The target was a CHRD domain-containing protein from Hyphomicrobium: MPATAIRAVIFGLALAGAGACTSASAEMLRFKADLLPVAGTGSTASGSLNADYDTDSKKLTWSGSYKGVGTYATSASFHGAPAGPRRAFVRILNFDSPFEGTAILSAPQGEGLLAGEWSLVIRTAGFPKGELRGQLVRN

The starting design was a 72-residue minibinder: NIIAEMFERSAELFEREVKLKKPDNEKEAKIGLKFFRGEMQKALEANASDEELFHIYERAEQFQREILEDDQ

Co-folded model of the target and the binder:
């Protein structure tokens, strides 16, 4: 496209036909996590999460649920690489099951997510260090 | 309600402490406090039990500790 393609960004923004259709997150990548008891807890809880990642906007959108926790959830978070440029920690504020939310990732965080470095942890009053954990994997 | 009063006093002190000790976390702190204030308000309007209000308070306290300990 010539330099007027900058003005044709309009065709994604003016949202007519194809531009608007193709702006529907063609780069939406899907992830799933199976939430299983953390080793040593003896918990019988379980859960799952689905997430969609838009590689253009870097928006991660998730929905999840869990059941069978013996007490109640006190916090939840995504954890990526523990250190280095792709270190990631994303707090989930709305974590009562069922839950959903969104976050905008940095480019290094997105790279870590795509590399399979991310997991979800649910912490509860009975297990402050974590009761449920699941790795986010491409669907 | 006494639990709601404890929550709000804790939130006010937390806001000051974040500005003083963790200014880089202030935006995230405001977002989280807005969320927990909303949860407390909804619970009060629904005549939630003291146990339910205390769970909201305890979750907010956990969040506040995490913000103040976050060296990101």
């Amino acid at each position: 496209m010539p330099a007027t393609a900058i003005r044709a960004v309009i065709f994604g923004l003016a949202l007519a036909g194809a531009g608007a259709c193709t702006s529907a997150s063609a780069e939406m990548l899907r992830f799933k996590a199976d939430l299983l008891p953390v080793a040593g807890t003896g918990s019988t809880a379980s859960g799952s999460l689905n997430a969609d990642y838009d590689t253009d906007s870097k928006k991660l959108t998730w929905s999840g649920s869990y059941k069978g926790v013996g007490t109640y959830a006190t916090s939840a978070s995504f954890h990526g690489a523990p250190a280095g440029p792709r270190r990631a920690f994303v707090r989930i504020l709305n974590f009562d099951s069922p839950f959903e939310g969104t976050a905008i990732l940095s480019a290094p965080q997105g790279e870590g997510l795509l590399a399979g470095e991310w997991s979800l942890v649910i912490r509860t009053a009975g297990f402050p260090k974590g009761e449920l954990r699941g790795q986010l994997v491409r669907n | 309600n006494i639990i709601a009063e404890m929550f709000e006093r804790s939130a006010e002190l937390f806001e000051r402490e974040v500005k003083l000790k963790k200014p880089d976390n202030e935006k995230e702190a405001k977002i989280g406090l807005k969320f927990f204030r909303g949860e407390m308000q909804k619970a009060l309007e629904a005549n939630a039990s003291d146990e339910e209000l205390f769970h909201i308070y305890e979750r907010a306290e956990q969040f506040q500790r995490e913000i103040l300990e976050d060296d990101q």

The site combined loop residues of the target (Tyr72, Ala73 and Leu93 through Asp96) with strand residues, including Thr74, Ser75 and Arg91. From the binder's helix 2, Glu28 formed a salt bridge with target Arg91, Phe35 lay against Leu93 and Asn94, and Phe36 also met Leu93. From helix 3, His55 and Glu58 contacted target Tyr72, Arg59 reached Ala73, Thr74, Phe95 and Asp96, Phe63 covered Arg91 and Leu93, and Glu66 paired with Arg91. The binder's terminal Gln72 hydrogen-bonded to target Arg87.

Each mutant was compared with the working design, the best sequence up to that point. All structures and binding effects were computed, and none was tested experimentally.

## Mutant 1: R59M

R59M was a large predicted loss for binding. On helix 3, the binder's Arg59 had hydrogen-bonded to the backbone of target Ala73, rested against Thr74 and Phe95, and formed a salt bridge with Asp96. Methionine kept a long, flexible chain but lacked the charge and the hydrogen-bond donors, which may explain why the mutant could not be placed reliably on the target.

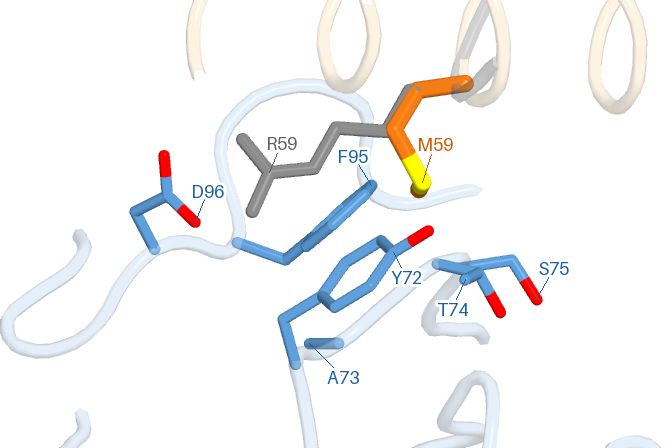
R59M overlaid on the earlier pose, with the old side chain in gray, the new one in orange, and target residues, including Phe95 and Asp96, in blue. The close-ups each come from a single predicted structure, whose polar contacts are dashed; the description keeps to bonds found in a majority of the models.

## Mutant 2: F35S

Predicted affinity after F35S was sharply reduced. The binder's Phe35, on helix 2, had laid its ring against target Leu93 and Asn94, whereas the serine mutant had no well-defined binding mode. A small, polar side chain was probably a poor cover for the nonpolar leucine.

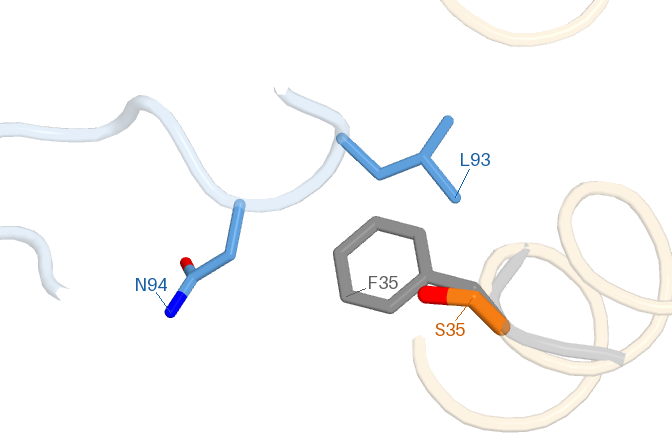
F35S superimposed on the earlier pose, beside target Leu93 and Asn94.

## Mutant 3: F35A

F35A was computed to be strongly unfavorable for binding. Alanine is nonpolar and suits a helix, but its methyl group has little of the reach that brought Phe35 to target Leu93 and Asn94. Again no dependable complex emerged. Together with the serine result, this suggested that the position needed the bulk of the ring.

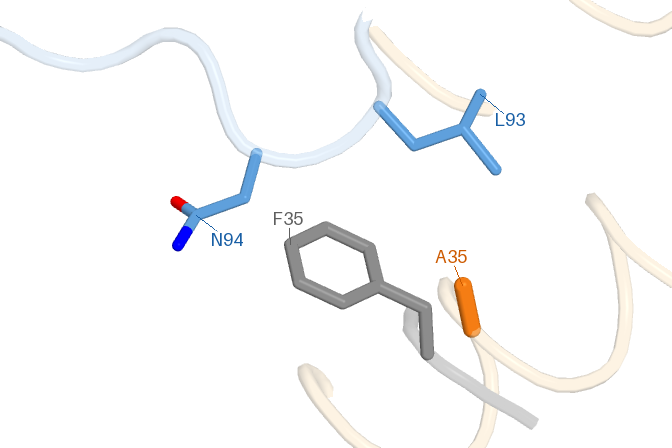
F35A beside target Leu93 and Asn94.

## Mutant 4: R59K

The R59K mutant's predicted affinity rose far above that of the working design. Lysine kept the salt bridge to target Asp96 and the packing against Phe95, while giving up arginine's contacts with Ala73 and Thr74. An amine at the end of a hydrocarbon chain suits an acid beside an aromatic ring, although the contacts did not explain why lysine surpassed arginine. R59K was carried forward.

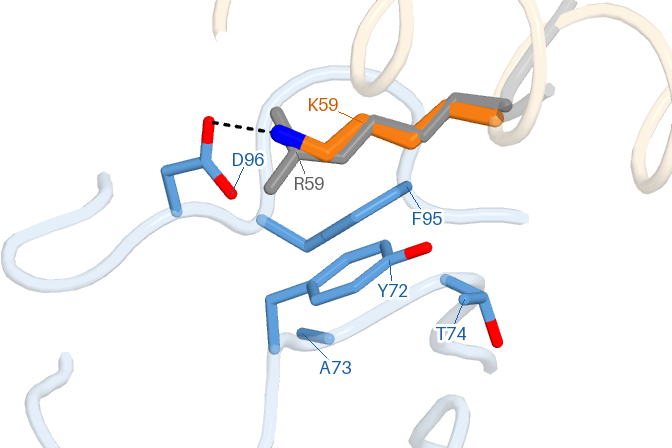
R59K among target Ala73, Thr74, Phe95 and Asp96.

## Mutant 5: K59T

K59T, placed in the new working design, shifted modeled binding steeply downward. The contacts of Lys59 with target Phe95 and Asp96 gave way to an uncertain placement of the whole binder. Threonine is short, branched and neutral, so it probably could replace neither the reach nor the charge of lysine.

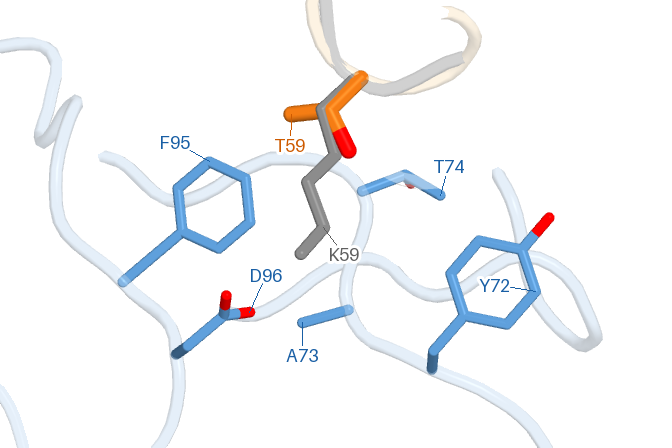
K59T overlaid on the earlier pose, near target Phe95 and Asp96.

## Mutant 6: E58V

E58V was a predicted gain for binding. The binder's Glu58, on helix 3, had hydrogen-bonded to target Tyr72, and valine packed against that residue instead. An exposed hydrogen bond competes with water and often contributes little, so nonpolar contact with the tyrosine may have been worth more. E58V joined R59K in the working design.

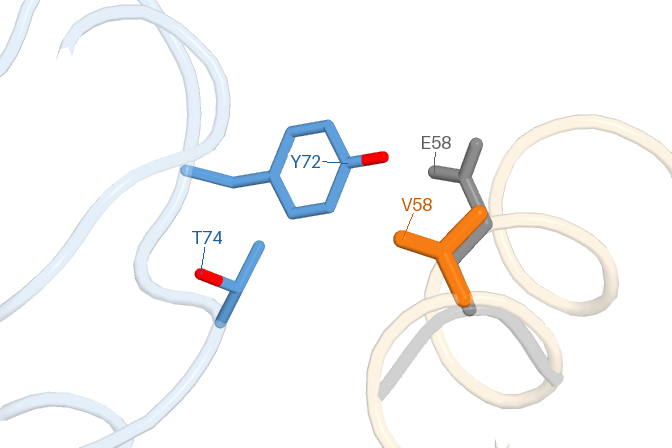
E58V beside target Tyr72 and Thr74.

## Mutant 7: K59Q

After K59Q, computed affinity for the target was greatly reduced. Lys59 had lain against target Phe95 and paired with Asp96, but the glutamine mutant found no convincing bound arrangement. Glutamine is fairly long and can donate hydrogen bonds, so the result pointed to the importance of the positive charge.

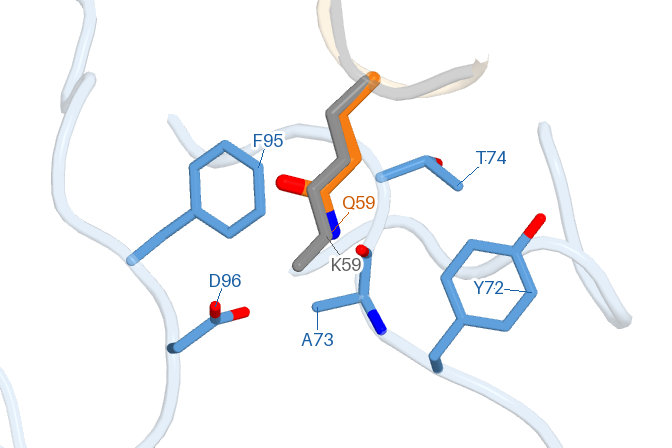
K59Q superimposed on the earlier pose, near target Phe95 and Asp96.

## Mutant 8: K59R

K59R was predicted to be highly unfavorable for binding. Arginine retained the contacts with target Phe95 and Asp96 and recovered both the Ala73 backbone hydrogen bond and the Thr74 packing. These additions did not account for the loss. One possibility was that fitting the broad guanidinium group against the target cost more than its contacts returned.

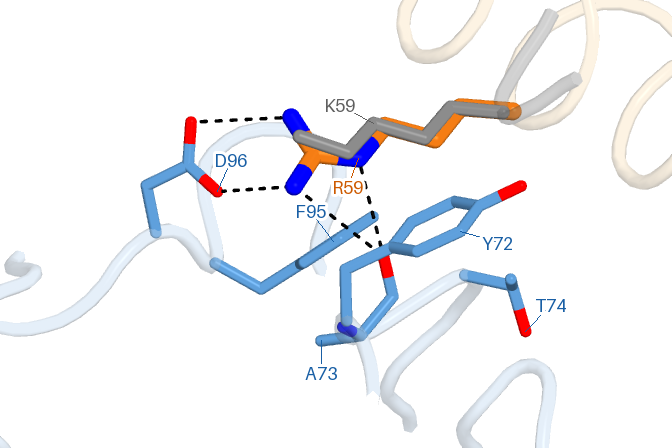
K59R with target Ala73, Thr74, Phe95 and Asp96.

## Mutant 9: H55Q

The H55Q mutant's expected affinity stayed about level with that of the working design. The binder's His55, on helix 3, had leaned against target Tyr72, and glutamine did the same. Both are polar side chains of similar length, and the imidazole ring itself appeared dispensable. With no clear advantage to the mutation, His55 was retained.

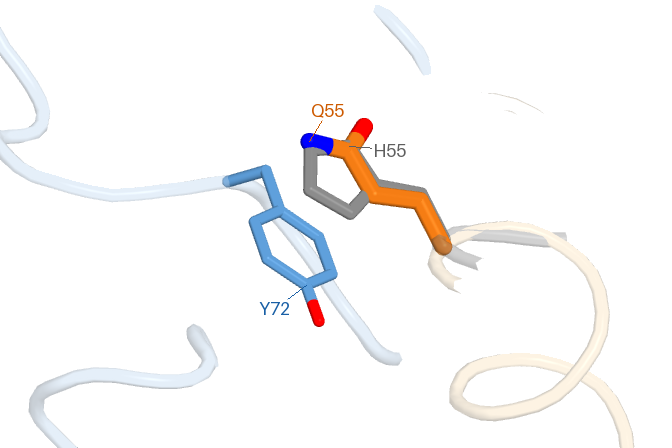
H55Q next to target Tyr72.

## Mutant 10: K59T

K59T, now placed in a design containing Val58, moved predicted binding in a strongly unfavorable direction. As before, removing the lysine that met target Phe95 and Asp96 left the complex poorly defined. The neighboring valine's contact with target Tyr72 apparently could not compensate.

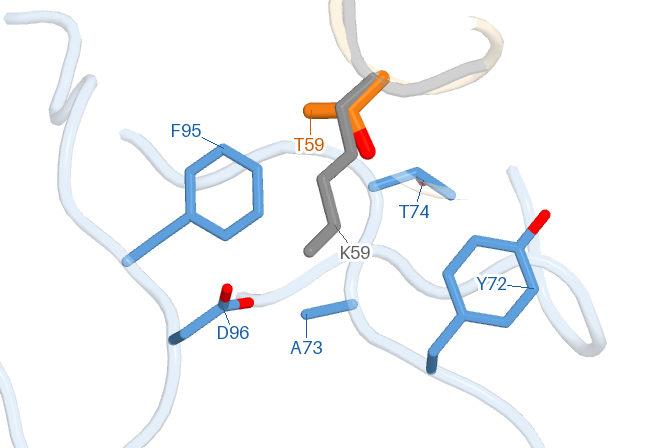
K59T laid onto the earlier pose, with target Tyr72, Phe95 and Asp96.

## Mutant 11: H55M

H55M was a large loss for modeled binding. Methionine packed against target Tyr72, as histidine had, and the binder's Gln62 even gained packing against target Thr74. The contacts therefore left the result unexplained. Since glutamine had been tolerated, position 55 may have preferred a polar side chain.

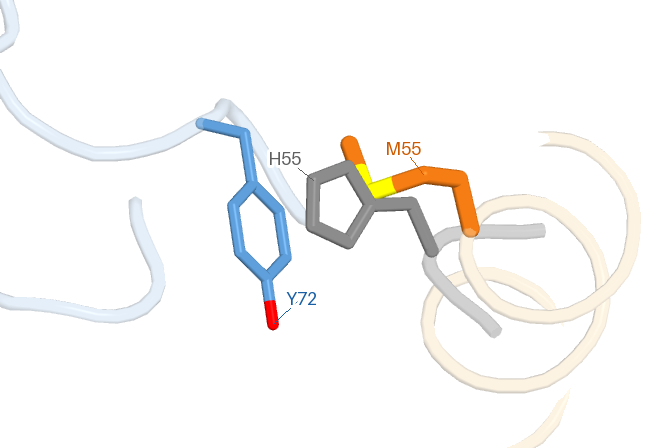
H55M next to target Tyr72.

## Mutant 12: K59H

Predicted affinity after K59H was much lower. With histidine in place of the lysine that engaged target Phe95 and Asp96, the binder had no reliable position on the target. Histidine is shorter and mostly uncharged at neutral pH, so it probably could not sustain the salt bridge.

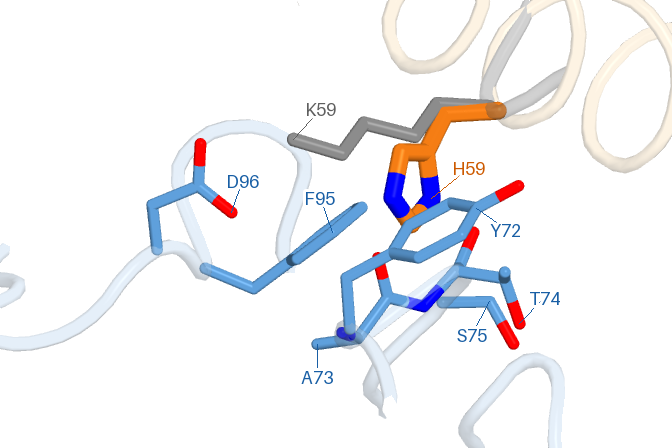
K59H overlaid on the earlier pose, near target Thr74, Phe95 and Asp96.

## Mutant 13: Q62V

Q62V was computed to be favorable for binding. The binder's Gln62, one turn along helix 3 from Val58, had only grazed target Thr74 and Ser75. Valine packed against Thr74, and its compact, nonpolar shape plausibly suited the threonine's methyl group while leaving less flexibility to be lost on binding. The working design now carried R59K, E58V and Q62V.

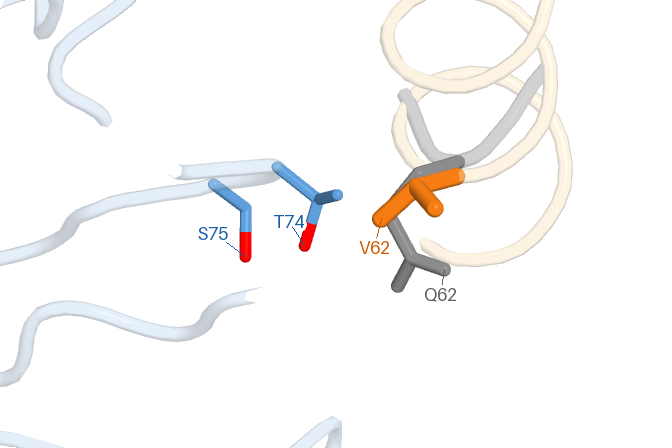
Q62V beside target Thr74 and Ser75.

## Mutant 14: K59R

The K59R mutant's predicted affinity sank below that of the updated working design. Arginine again added contacts with target Ala73 and Thr74 to those lysine made with Phe95 and Asp96. The penalty was milder than before Val62 was present, but lysine had now been preferred in three backgrounds, for reasons the contacts did not reveal.

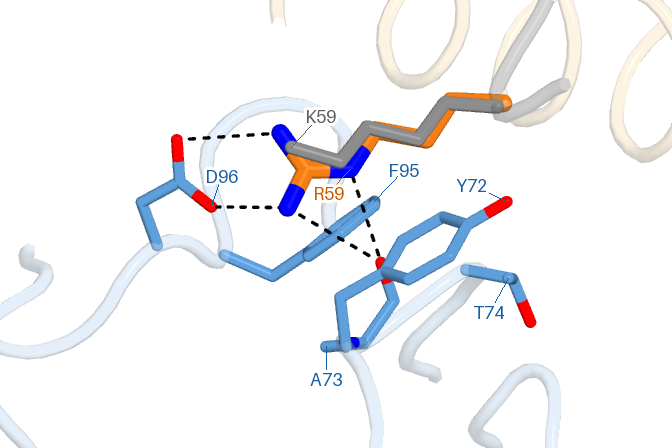
K59R among target Ala73, Thr74, Phe95 and Asp96.

## Mutant 15: F63H

F63H, introduced into the working design, shifted computed binding unfavorably. The binder's Phe63, on helix 3, had covered target Arg91 and Leu93, whereas histidine scarcely reached either. The smaller, more polar ring was probably a poorer partner for the leucine and for the hydrocarbon portion of the arginine.

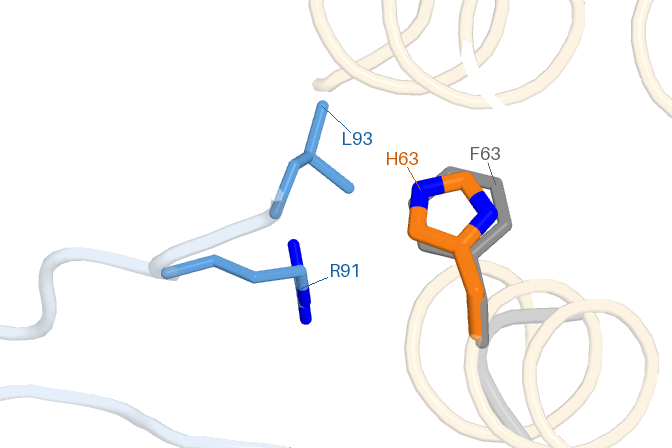
F63H facing target Arg91 and Leu93.

## Mutant 16: D70L

D70L was a severe predicted loss for binding. Asp70 lay in the binder's C-terminal loop and made no persistent contact with the target, yet the leucine mutant could not be positioned with confidence. Direct contacts offered no explanation. The mutation may have altered the tail's conformation or removed a useful negative charge near the target's arginines.

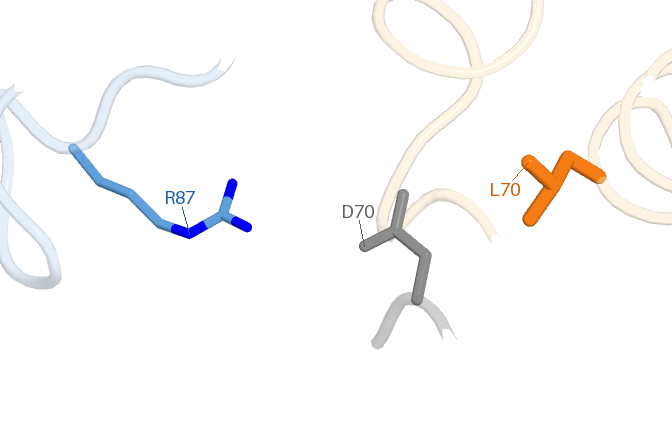
D70L superimposed on the earlier pose, with target Arg87.

## Mutant 17: H55G

Modeled affinity after H55G was reduced. Glycine, having no side chain, lost the contact with target Tyr72, and the binder's Val58 also ceased to pack against that residue. A side chain at position 55 may therefore have helped seat the next helical turn, and glycine may also have loosened the helix itself.

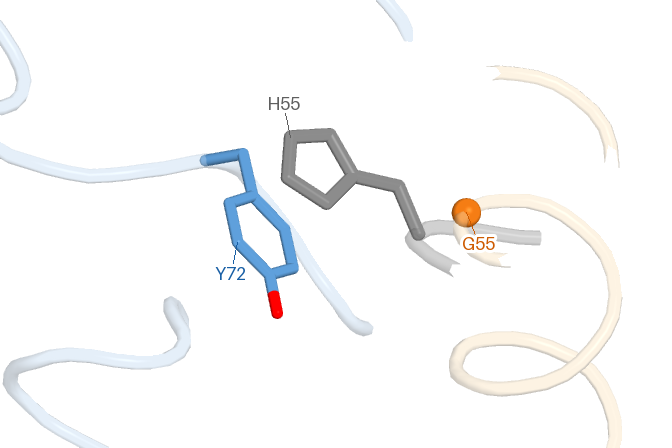
H55G next to target Tyr72.

## Mutant 18: E66F

E66F was predicted to be very unfavorable for binding. The binder's Glu66, on helix 3, had hydrogen-bonded to target Ser75 and formed a salt bridge with Arg91. Phenylalanine could supply neither interaction, and no trustworthy complex was obtained. This polar part of the target's strands seemed better served by a carboxylate than by a bulky ring.

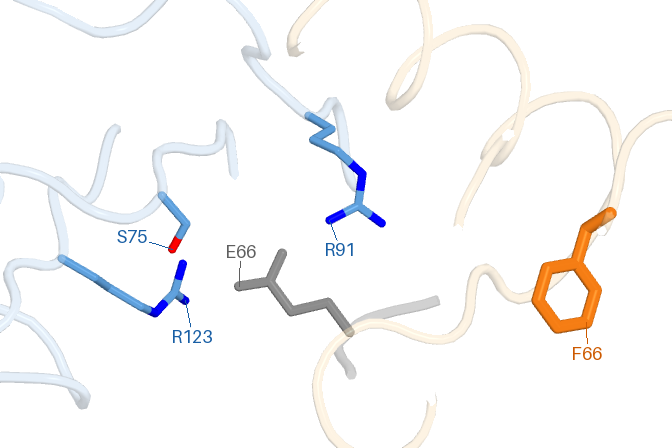
E66F laid onto the earlier pose, near target Ser75, Arg91 and Arg123.

## The final design and the target's preferences

The best design combined E58V, R59K and Q62V, and its predicted binding was far better than that of the starting design, with a confidently modeled interface.

Its sequence was: NIIAEMFERSAELFEREVKLKKPDNEKEAKIGLKFFRGEMQKALEANASDEELFHIYVKAEVFQREILEDDQ

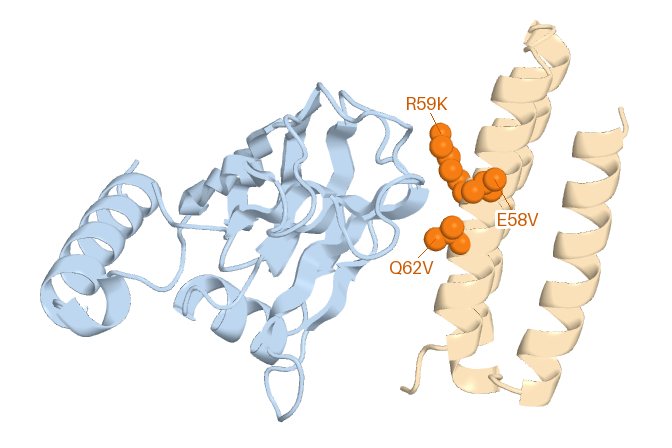
The whole final complex, with the target in pale blue, the binder in pale orange, and the altered side chains Val58, Lys59 and Val62 as orange spheres.

The predictions favored a binder with nonpolar packing supported by well-placed charges. Phenylalanine was preferred at binder positions 35 and 63, around target Leu93, and valine at positions 58 and 62, against target Tyr72 and Thr74. Position 59 favored lysine, which met both target Phe95 and Asp96, and position 66 favored glutamate, opposite target Ser75 and Arg91. Position 55 accepted a medium-sized polar residue, either histidine or glutamine. The binder's Glu28 and Phe36 also remained in the interface, although neither was varied.

The predictions argued against smaller residues at binder positions 35 and 63, uncharged residues at 59, methionine or glycine at 55, and hydrophobic replacements for Glu66 or Asp70. They also disfavored arginine relative to lysine at 59, even though arginine touched more of the target.